# Editing an antibody Fv against a Bifidobacterium DUF4160 protein

The target is a DUF4160 domain-containing protein from Bifidobacterium, possibly one domain of the full protein. Its binding site combines a helical stretch with neighbouring strands and loops.

Target sequence: MPGLYRIGGFLIYFWVNESNEPIHVHVARGKQSPAAAKFWILQNGDVRMEKASPDMSAKEIRGITDFLRSVAPDIVMTWQEVFGYVRFYD

Starting Fv: VH: EVQLEESGPELVKPGASVKISCKASGYSFTEYFLNWLRQKPGQGLEWIGWVFVSYIRQNEKFKDKATLTADTSSSIVYMHLSSLTSDDNAVYFCTRRLSPVTEDYWGEGTLLTVSS VL: DILMTQTPLSLPVSLGDQASISCRSSQSLLGYNGHDLLEWYLQKPGQSPTLLIYKASNRASGVPDRFSGSGSGTDFTLKISRVEAEDLGVYYCFQSLKIPFTFGAGTKLEVK

Predicted structure:
């Protein structure tokens, strides 16, 4: 499965079989991982981390969060293309 | 039943501005994207942009021409077109394109005529 | 921007003929989950466009089975097995993979 983005050694992705889930992405170093961080994409354009990864420093978390905010419209579009709908955590 | 009701035809002078609307009904407005397209007389279709809740993306070609907004409480999306010239003569469509869906919904189109 | 090239631009037919329209994209249209984000629309005179095919090969609701879409990546085809009078109009291919979303120039299907 391709990722949405590869940046700073991280893979950003979501699973295509996640029905009825609020829109979110996983972030893992290198490849997909059960220990991936999880971020909600919010209705107002903000992003919120639900689950941290032990492989990410605080600086890396801030950098990824800023990046996700900047590309949130594109993530929303891709999620809609996959699932046909978008529901937000908030 | 899903309906997209566009505002009626506009006849305007060069240099003016106009605000075209698309009112959605029959579905959950906040769950689906609405798109604006343009079709000049005798020509093909051009994508202008989409609006979804607070998210907006648009064709860079129209960054100085079109401003897209939405009023979620009334289920209306708007397109403000500025500094109008005869190059803006077209029918402007709103559409709910569903993906991966089996059907689409279109407004009837808004004819814009810019003449002196 | 992804360029969408349709051929032919004009396709004169007799009713009952088979028709075939080509659309080529300047980049692959494969989306995140492996589907081609390529659609076909028909616009009849004086009307809004209507969806015929989505994801390259799936017929939209209510579309007759004489319409079929095929292709992948950058090369796509729309076929009409037996053209009827109601099929006349302009056919557009459309990509929704990358902003700006883009249409082909259109193919006018008309009686010769």
């Amino acid at each position: 499965m391709p990722g949405l983005y590869r940046i700073g050694g991280f893979l950003i992705y979501f699973w295509v079989n996640e029905s009825n889930e609020p829109i979110h992405v996983h972030v893992a170093r290198g490849k997909q991982s059960p220990a991936a961080a999880k971020f909600w994409i919010l209705q107002n354009g903000d992003v919120r981390m639900e689950k941290a990864s032990p492989d990410m420093s605080a600086k890396e978390i801030r950098g990824i969060t800023d990046f996700l905010r900047s590309v949130a419209p594109d993530i929303v579009m891709t999620w809609q293309e996959v699932f046909g709908y978008v529901r937000f955590y908030d | 039943e899903v309906q997209l009701e566009e505002s009626g035809p506009e006849l305007v002078k060069p240099g003016a501005s106009v605000k075209i609307s698309c009112k959605a009904s029959g579905y959950s407005f906040t769950e689906y994207f609405l798109n604006w397209l343009r079709q000049k007389p005798g020509q093909g279709l051009e994508w202008i942009g989409w609006v979804f809740v607070s998210y907006i993306r648009q064709n860079e070609k129209f960054k100085d021409k079109a401003t897209l907004t939405a009023d979620t409480s009334s289920s209306i999306v708007y397109m403000h077109l500025s500094s109008l010239t005869s190059d803006d003569n077209a029918v402007y469509f709103c559409t709910r394109r569903l993906s991966p869906v089996t059907e689409d919904y279109w407004g009837e189109g808004t004819l814009l005529t810019v003449s002196s | 921007d992804i360029l969408m090239t349709q051929t032919p631009l004009s396709l004169p037919v007799s009713l009952g003929d088979q028709a075939s329209i080509s659309c080529r994209s300047s980049q692959s249209l494969l989306g995140y989950n492996g589907h081609d984000l390529l659609e076909w629309y028909l616009q009849k005179p004086g009307q809004s466009p209507t969806l015929l095919i989505y994801k390259a090969s799936n017929r939209a609701s209510g579309v007759p089975d004489r319409f079929s879409g095929s292709g992948s990546g950058t090369d796509f085809t729309l076929k009409i097995s037996r053209v009827e009078a109601e099929d006349l109009g302009v056919y557009y291919c459309f990509q929704s993979l990358k902003i700006p979303f883009t249409f082909g120039a259109g193919t006018k299907l008309e009686v010769k």

Numbering runs sequentially along each chain, without an antibody numbering scheme. The structures are modelled, so every effect on binding is a prediction rather than a measurement. Each candidate is made from, and compared with, the best design so far, called the incumbent.

## 1. Heavy-chain 55 and light-chain 32

The first candidate has asparagine in place of heavy-chain Tyr55 and proline in place of light-chain Tyr32. Tyr55 lies against target Gly45, Ala72, Pro73, Val76 and Phe88, and hydrogen-bonds to the Leu42 and Gly45 backbone. Tyr32 nestles among target Met1, Gly3, Leu4, Phe14, Val16, Thr78 and Val82, and hydrogen-bonds to the Phe14 backbone.

Predicted affinity is far lower, and the model cannot place the Fv reliably. Losing both rings probably removes much of the hydrophobic contact, though their shares cannot be separated.

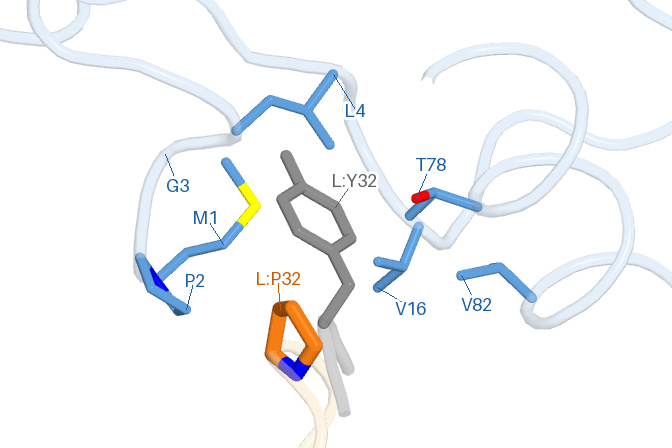
Proline (new side chain, orange) in place of light-chain Tyr32 (old, gray), laid onto the earlier pose, with target residues including Leu4, Val16 and Val82 in blue. Here and below, any dashes link polar atoms that lie close in one sampled model; the text counts only contacts that most of the models share.

## 2. Light-chain 32 and 37

Here phenylalanine goes in place of light-chain Tyr32, removing its hydroxyl, and tyrosine in place of light-chain Leu37, which rests against target Glu81.

The candidate ranks worse. Tyr37 still meets Glu81, but Phe32 touches only target Pro2 and Thr78, and light-chain Asn33 loses target Val16 and Val82. The hydroxyl may hold the ring in its pocket, although the larger residue at 37 could also be responsible.

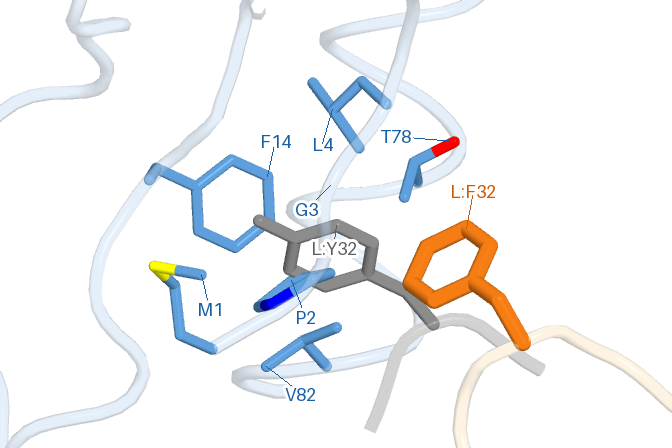
Phenylalanine in place of light-chain Tyr32, with target Pro2, Phe14 and Thr78.

## 3. Heavy-chain 99 and light-chain 32

This candidate carries glutamine in place of heavy-chain Ser99, whose backbone hydrogen-bonds to that of target Gly84, and threonine in place of the pocket-filling light-chain Tyr32.

It is predicted to bind more weakly. Gln99 only grazes the target. Thr32 touches target Pro2 and hydrogen-bonds to Glu81, which seems a poor trade for the ring's broad packing, though either edit may contribute.

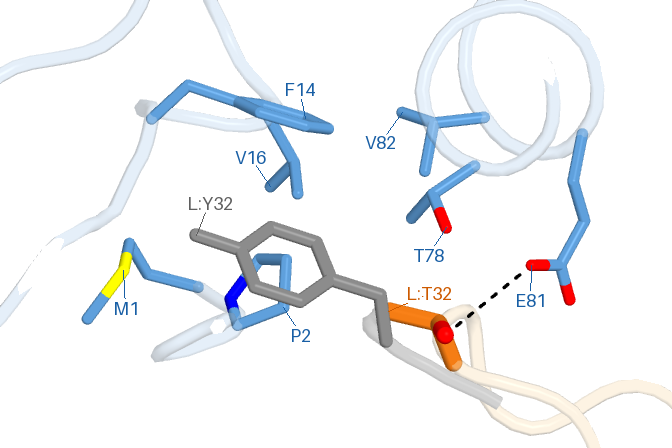
Threonine in place of light-chain Tyr32, with target Pro2, Phe14 and Glu81.

## 4. Heavy-chain 55 and light-chain 99

Aspartate goes in place of heavy-chain Tyr55, the ring against target Pro73, Val76 and Phe88. Arginine goes in place of light-chain Ile99, which contacts target Met77.

The pair is expected to hurt badly, and no dependable binding mode emerges. Both edits bring a charge to a nonpolar surface, where the cost of shedding water would probably go unpaid.

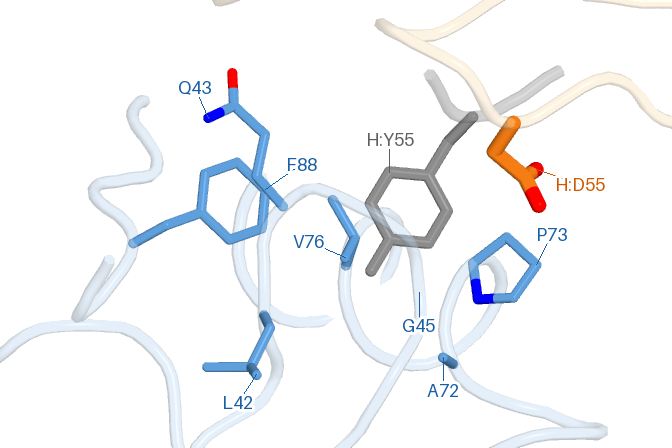
Aspartate in place of heavy-chain Tyr55, with target Pro73, Val76 and Phe88.

## 5. Heavy-chain 97 and light-chain 32

Phenylalanine in place of heavy-chain Arg97, a salt-bridge partner of target Glu81, accompanies threonine in place of light-chain Tyr32, the ring beside target Phe14 and Val16.

Predicted affinity is lower. Phe97 makes no lasting contact, and Thr32 offers only a backbone hydrogen bond to Glu81. With both a charge pair and a ring gone, the salt bridge's own value remains uncertain.

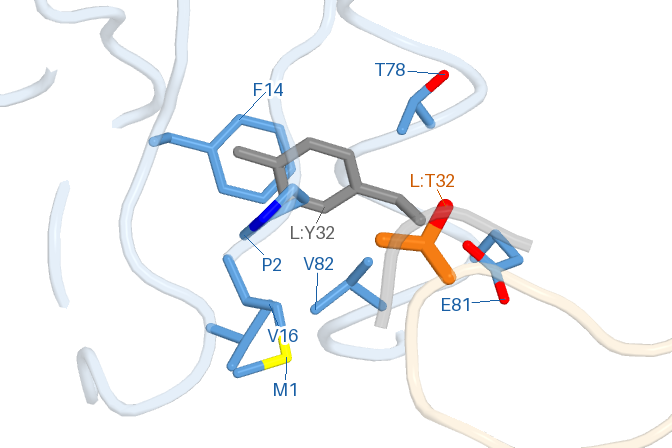
Threonine in place of light-chain Tyr32, with target Val16, Glu81 and Val82.

## 6. Heavy-chain 57 and light-chain 32

The edits are asparagine in place of heavy-chain Arg57, which leans on target Pro73 and pairs with Asp74, and valine in place of light-chain Tyr32 at its pocket.

This candidate ranks worse than the incumbent. Asn57, short and neutral, hardly reaches the target, while Val32 retains only target Thr78. Valine is hydrophobic but probably too small for the pocket; the lost salt bridge may add to the cost.

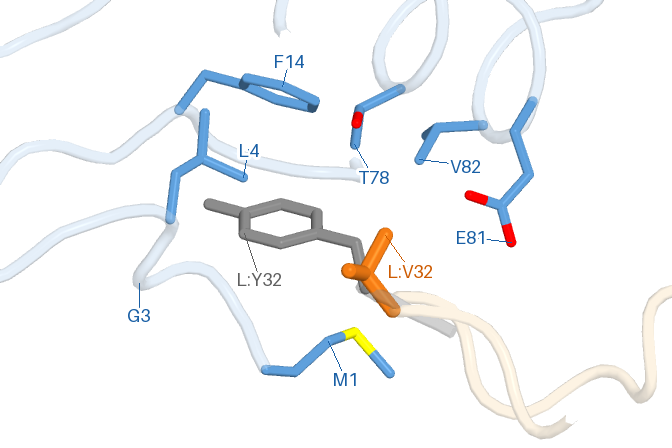
Valine in place of light-chain Tyr32, with target Phe14, Thr78 and Val82.

## 7. Heavy-chain 33

The only edit is tryptophan in place of heavy-chain Phe33, which sits against target Val76, Met77 and Gln80.

Predicted affinity is essentially unchanged, and the starting design remains the incumbent. Trp33 keeps Met77 and Gln80 but loses Val76, so extra aromatic surface appears to buy nothing here.

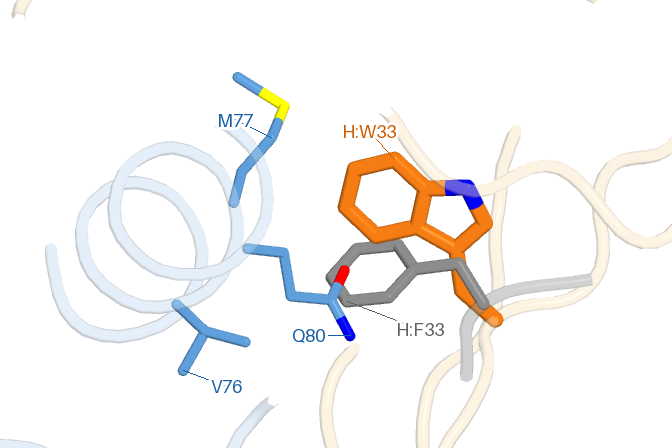
Tryptophan in place of heavy-chain Phe33, with target Val76, Met77 and Gln80.

## 8. Heavy-chain 54 and 56

Alanine goes in place of heavy-chain Ser54, which hydrogen-bonds to the target Gln43 backbone, and lysine in place of heavy-chain Ile56, which has no consistent target contact.

The candidate is predicted to bind more tightly and becomes the incumbent, carrying both edits forward. Ala54 settles against target Asn44, Lys56 just brushes Pro73, and heavy-chain Tyr55 loses its hydrogen bond to target Gly45. These contacts do not readily explain the gain, and neither edit can be credited alone.

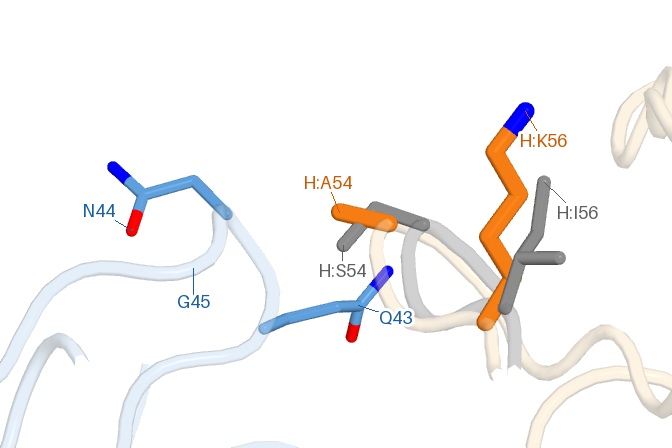
Alanine in place of heavy-chain Ser54 and lysine in place of heavy-chain Ile56, with target Gln43, Asn44 and Gly45.

## 9. Heavy-chain 55 and light-chain 37

Next comes tryptophan in place of heavy-chain Tyr55, which now also packs against target Leu42 and Gln43, with arginine in place of light-chain Leu37, beside target Glu81.

The result ranks far worse. Trp55 keeps most of the tyrosine's neighbours and Arg37 gains a salt bridge to Glu81, yet heavy-chain Trp50, Val53 and Ala54 lose target Pro73, Phe88 and Asn44, respectively. The bulkier ring may lever its loop away, although the arginine cannot be excluded as a cause.

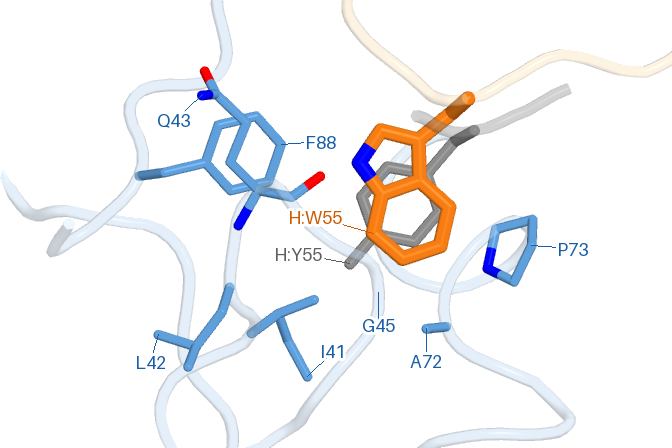
Tryptophan in place of heavy-chain Tyr55, with target Ile41, Gln43, Pro73 and Phe88.

## 10. Light-chain 32

Threonine in place of light-chain Tyr32 is now the sole edit. In the incumbent, this tyrosine fills its pocket and hydrogen-bonds to the backbone of target Pro2 and Phe14.

Binding is predicted to be weaker. Thr32 merely skims target Thr78 and Glu81, apparently too short to supply the packing or the hydrogen bonds. This edit alone could therefore account for the direction of candidates 3 and 5.

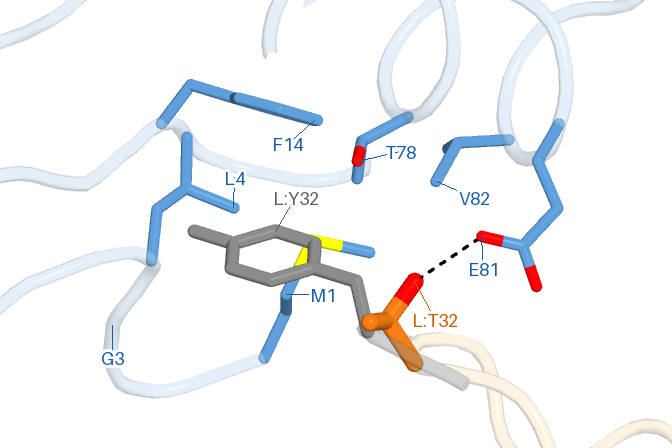
Threonine in place of light-chain Tyr32, with target Leu4, Phe14, Thr78 and Glu81.

## 11. Heavy-chain 55

This candidate has valine in place of heavy-chain Tyr55, whose ring spans the space from target Leu42 and Gly45 to Val76 and Phe88.

Predicted affinity is much lower. Only the contact with target Pro73 survives. A short, branched side chain probably cannot bridge the strand and helical sides of this pocket, however hydrophobic it is.

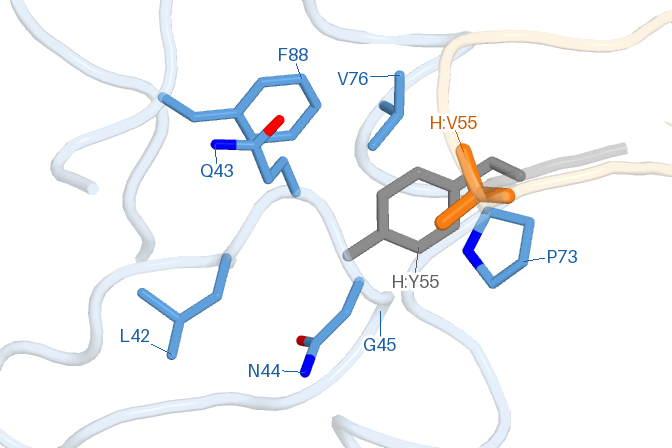
Valine in place of heavy-chain Tyr55, with target Leu42, Pro73, Val76 and Phe88.

## 12. Heavy-chain 52

Leucine goes in place of heavy-chain Phe52, which contacts target Val76, Val86 and Phe88.

The edit is expected to help, and it joins the incumbent. Leu52 gives up Val76 but keeps the other two. Meanwhile heavy-chain Glu31 reaches target Val86 and Arg87, and heavy-chain Ala54 forms a backbone hydrogen bond with target Gln43. The smaller side chain may let the surrounding loops sit closer.

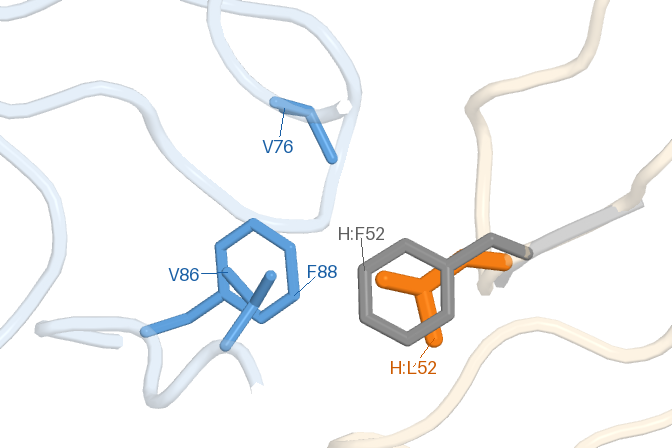
Leucine in place of heavy-chain Phe52, with target Val76, Val86 and Phe88.

## 13. Heavy-chain 33

Here serine goes in place of heavy-chain Phe33, the ring against target Val76, Met77 and Gln80.

Predicted affinity is higher, making this the new incumbent. Ser33 hydrogen-bonds to Gln80 through both backbone and side chain, and heavy-chain Trp50 picks up Val76, although the recent links to target Arg87 and the Gln43 backbone lapse. The glutamine seems better served by a polar partner than by either aromatic tried.

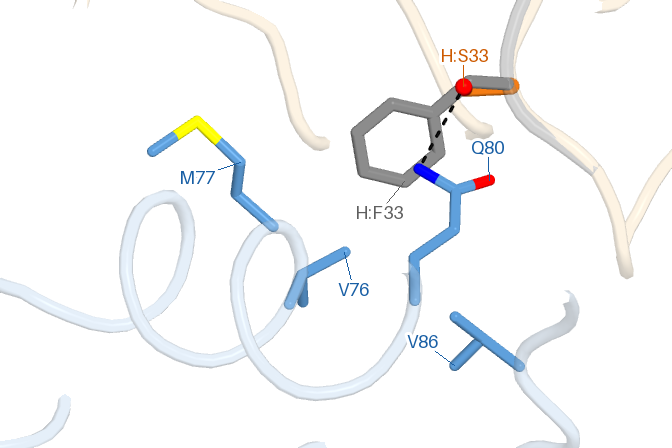
Serine in place of heavy-chain Phe33, with target Val76, Met77 and Gln80.

## 14. Heavy-chain 33 and 100

Glutamate in place of heavy-chain Ser33, the partner of target Gln80, is combined with glutamine in place of heavy-chain Pro100, which rests on target Phe83.

The combination ranks worse. Glu33 keeps the hydrogen bonds to Gln80, while Gln100 contacts target Val82, Phe83 and Gly84 and hydrogen-bonds to the Val82 backbone. Elsewhere, heavy-chain Trp50 and Tyr55 lose target Val76 and Ile41, and light-chain Tyr32 loses target Met1. A partly buried charge or the loss of proline's rigidity could outweigh the local gains.

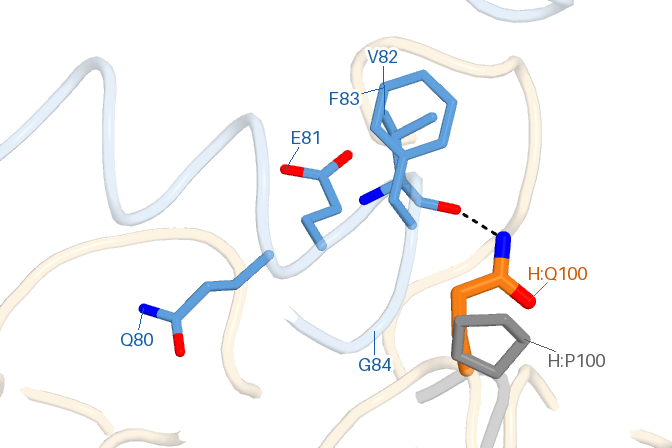
Glutamine in place of heavy-chain Pro100, with target Val82, Phe83 and Gly84.

## 15. Heavy-chain 33 and 55

This candidate has threonine in place of heavy-chain Ser33, facing target Gln80, and phenylalanine in place of heavy-chain Tyr55, which packs broadly and hydrogen-bonds to the target Leu42 backbone.

It ranks about level with the incumbent, which stays. Thr33 preserves the hydrogen bonds to Gln80, and Phe55 keeps all the tyrosine's packing without its hydrogen bond. The ring seems to matter more than the hydroxyl, unless the two edits offset each other.

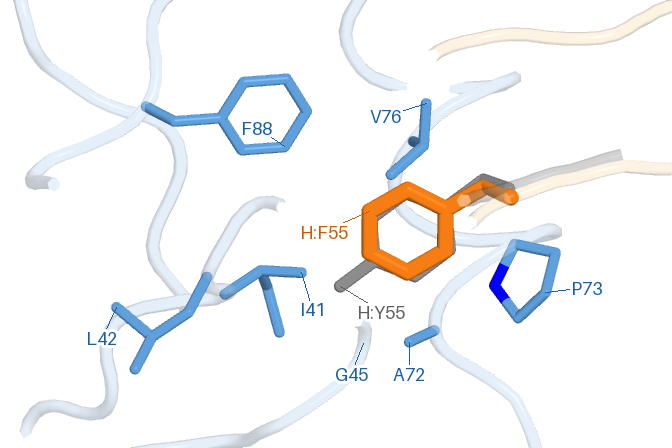
Phenylalanine in place of heavy-chain Tyr55, with target Leu42, Pro73, Val76 and Phe88.

## 16. Heavy-chain 99

Asparagine goes in place of heavy-chain Ser99, whose backbone pairs with that of target Gly84.

Predicted affinity hardly moves, and the edit is not kept. Asn99 loses the hydrogen bond and only brushes target Gln80, Glu81, Val82 and Gly84, suggesting that this bond contributes little.

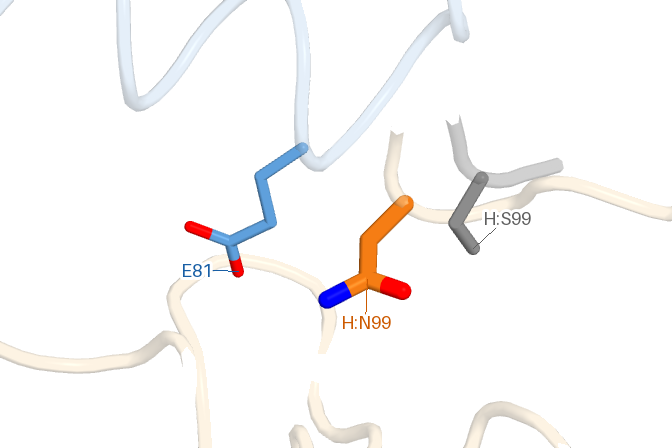
Asparagine in place of heavy-chain Ser99, with target Glu81.

## What this target wants from a binder

The best design is candidate 13, which ranks far better than the start and has a confidently modelled interface. Its edits, all heavy-chain, are serine in place of Phe33, leucine in place of Phe52, alanine in place of Ser54 and lysine in place of Ile56.

Final Fv: VH: EVQLEESGPELVKPGASVKISCKASGYSFTEYSLNWLRQKPGQGLEWIGWVLVAYKRQNEKFKDKATLTADTSSSIVYMHLSSLTSDDNAVYFCTRRLSPVTEDYWGEGTLLTVSS VL: DILMTQTPLSLPVSLGDQASISCRSSQSLLGYNGHDLLEWYLQKPGQSPTLLIYKASNRASGVPDRFSGSGSGTDFTLKISRVEAEDLGVYYCFQSLKIPFTFGAGTKLEVK

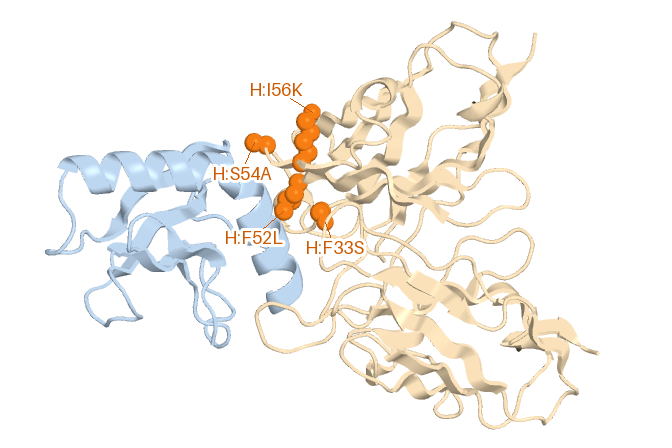
The final complex, with the target pale blue, the binder pale orange and side chains that differ from the start as orange spheres.

The predictions favor two aromatic anchors. Heavy-chain 55 needs a tyrosine-sized ring among target Leu42, Pro73, Val76 and Phe88, and phenylalanine appears acceptable. Light-chain 32 does best as tyrosine, which combines packing around target Leu4, Val16 and Val82 with a hydrogen bond to the Phe14 backbone.

Nearby, the predictions favor smaller heavy-chain residues: serine or perhaps threonine at 33 for target Gln80, and leucine at 52 for target Val86 and Phe88. Heavy-chain Ala54 and Lys56 are supported only as a pair. Heavy-chain Arg57 and Arg97, opposite target Asp74 and Glu81, are sensible to keep, as are heavy-chain Pro100 and light-chain Leu37 and Ile99, though none was edited alone.

Above all, the models argue against shrinking either anchor. Paired edits also caution against enlarging heavy-chain 55 or putting charges on nonpolar patches. A new hydrogen bond or salt bridge is no assurance of higher predicted affinity when the surrounding packing is lost.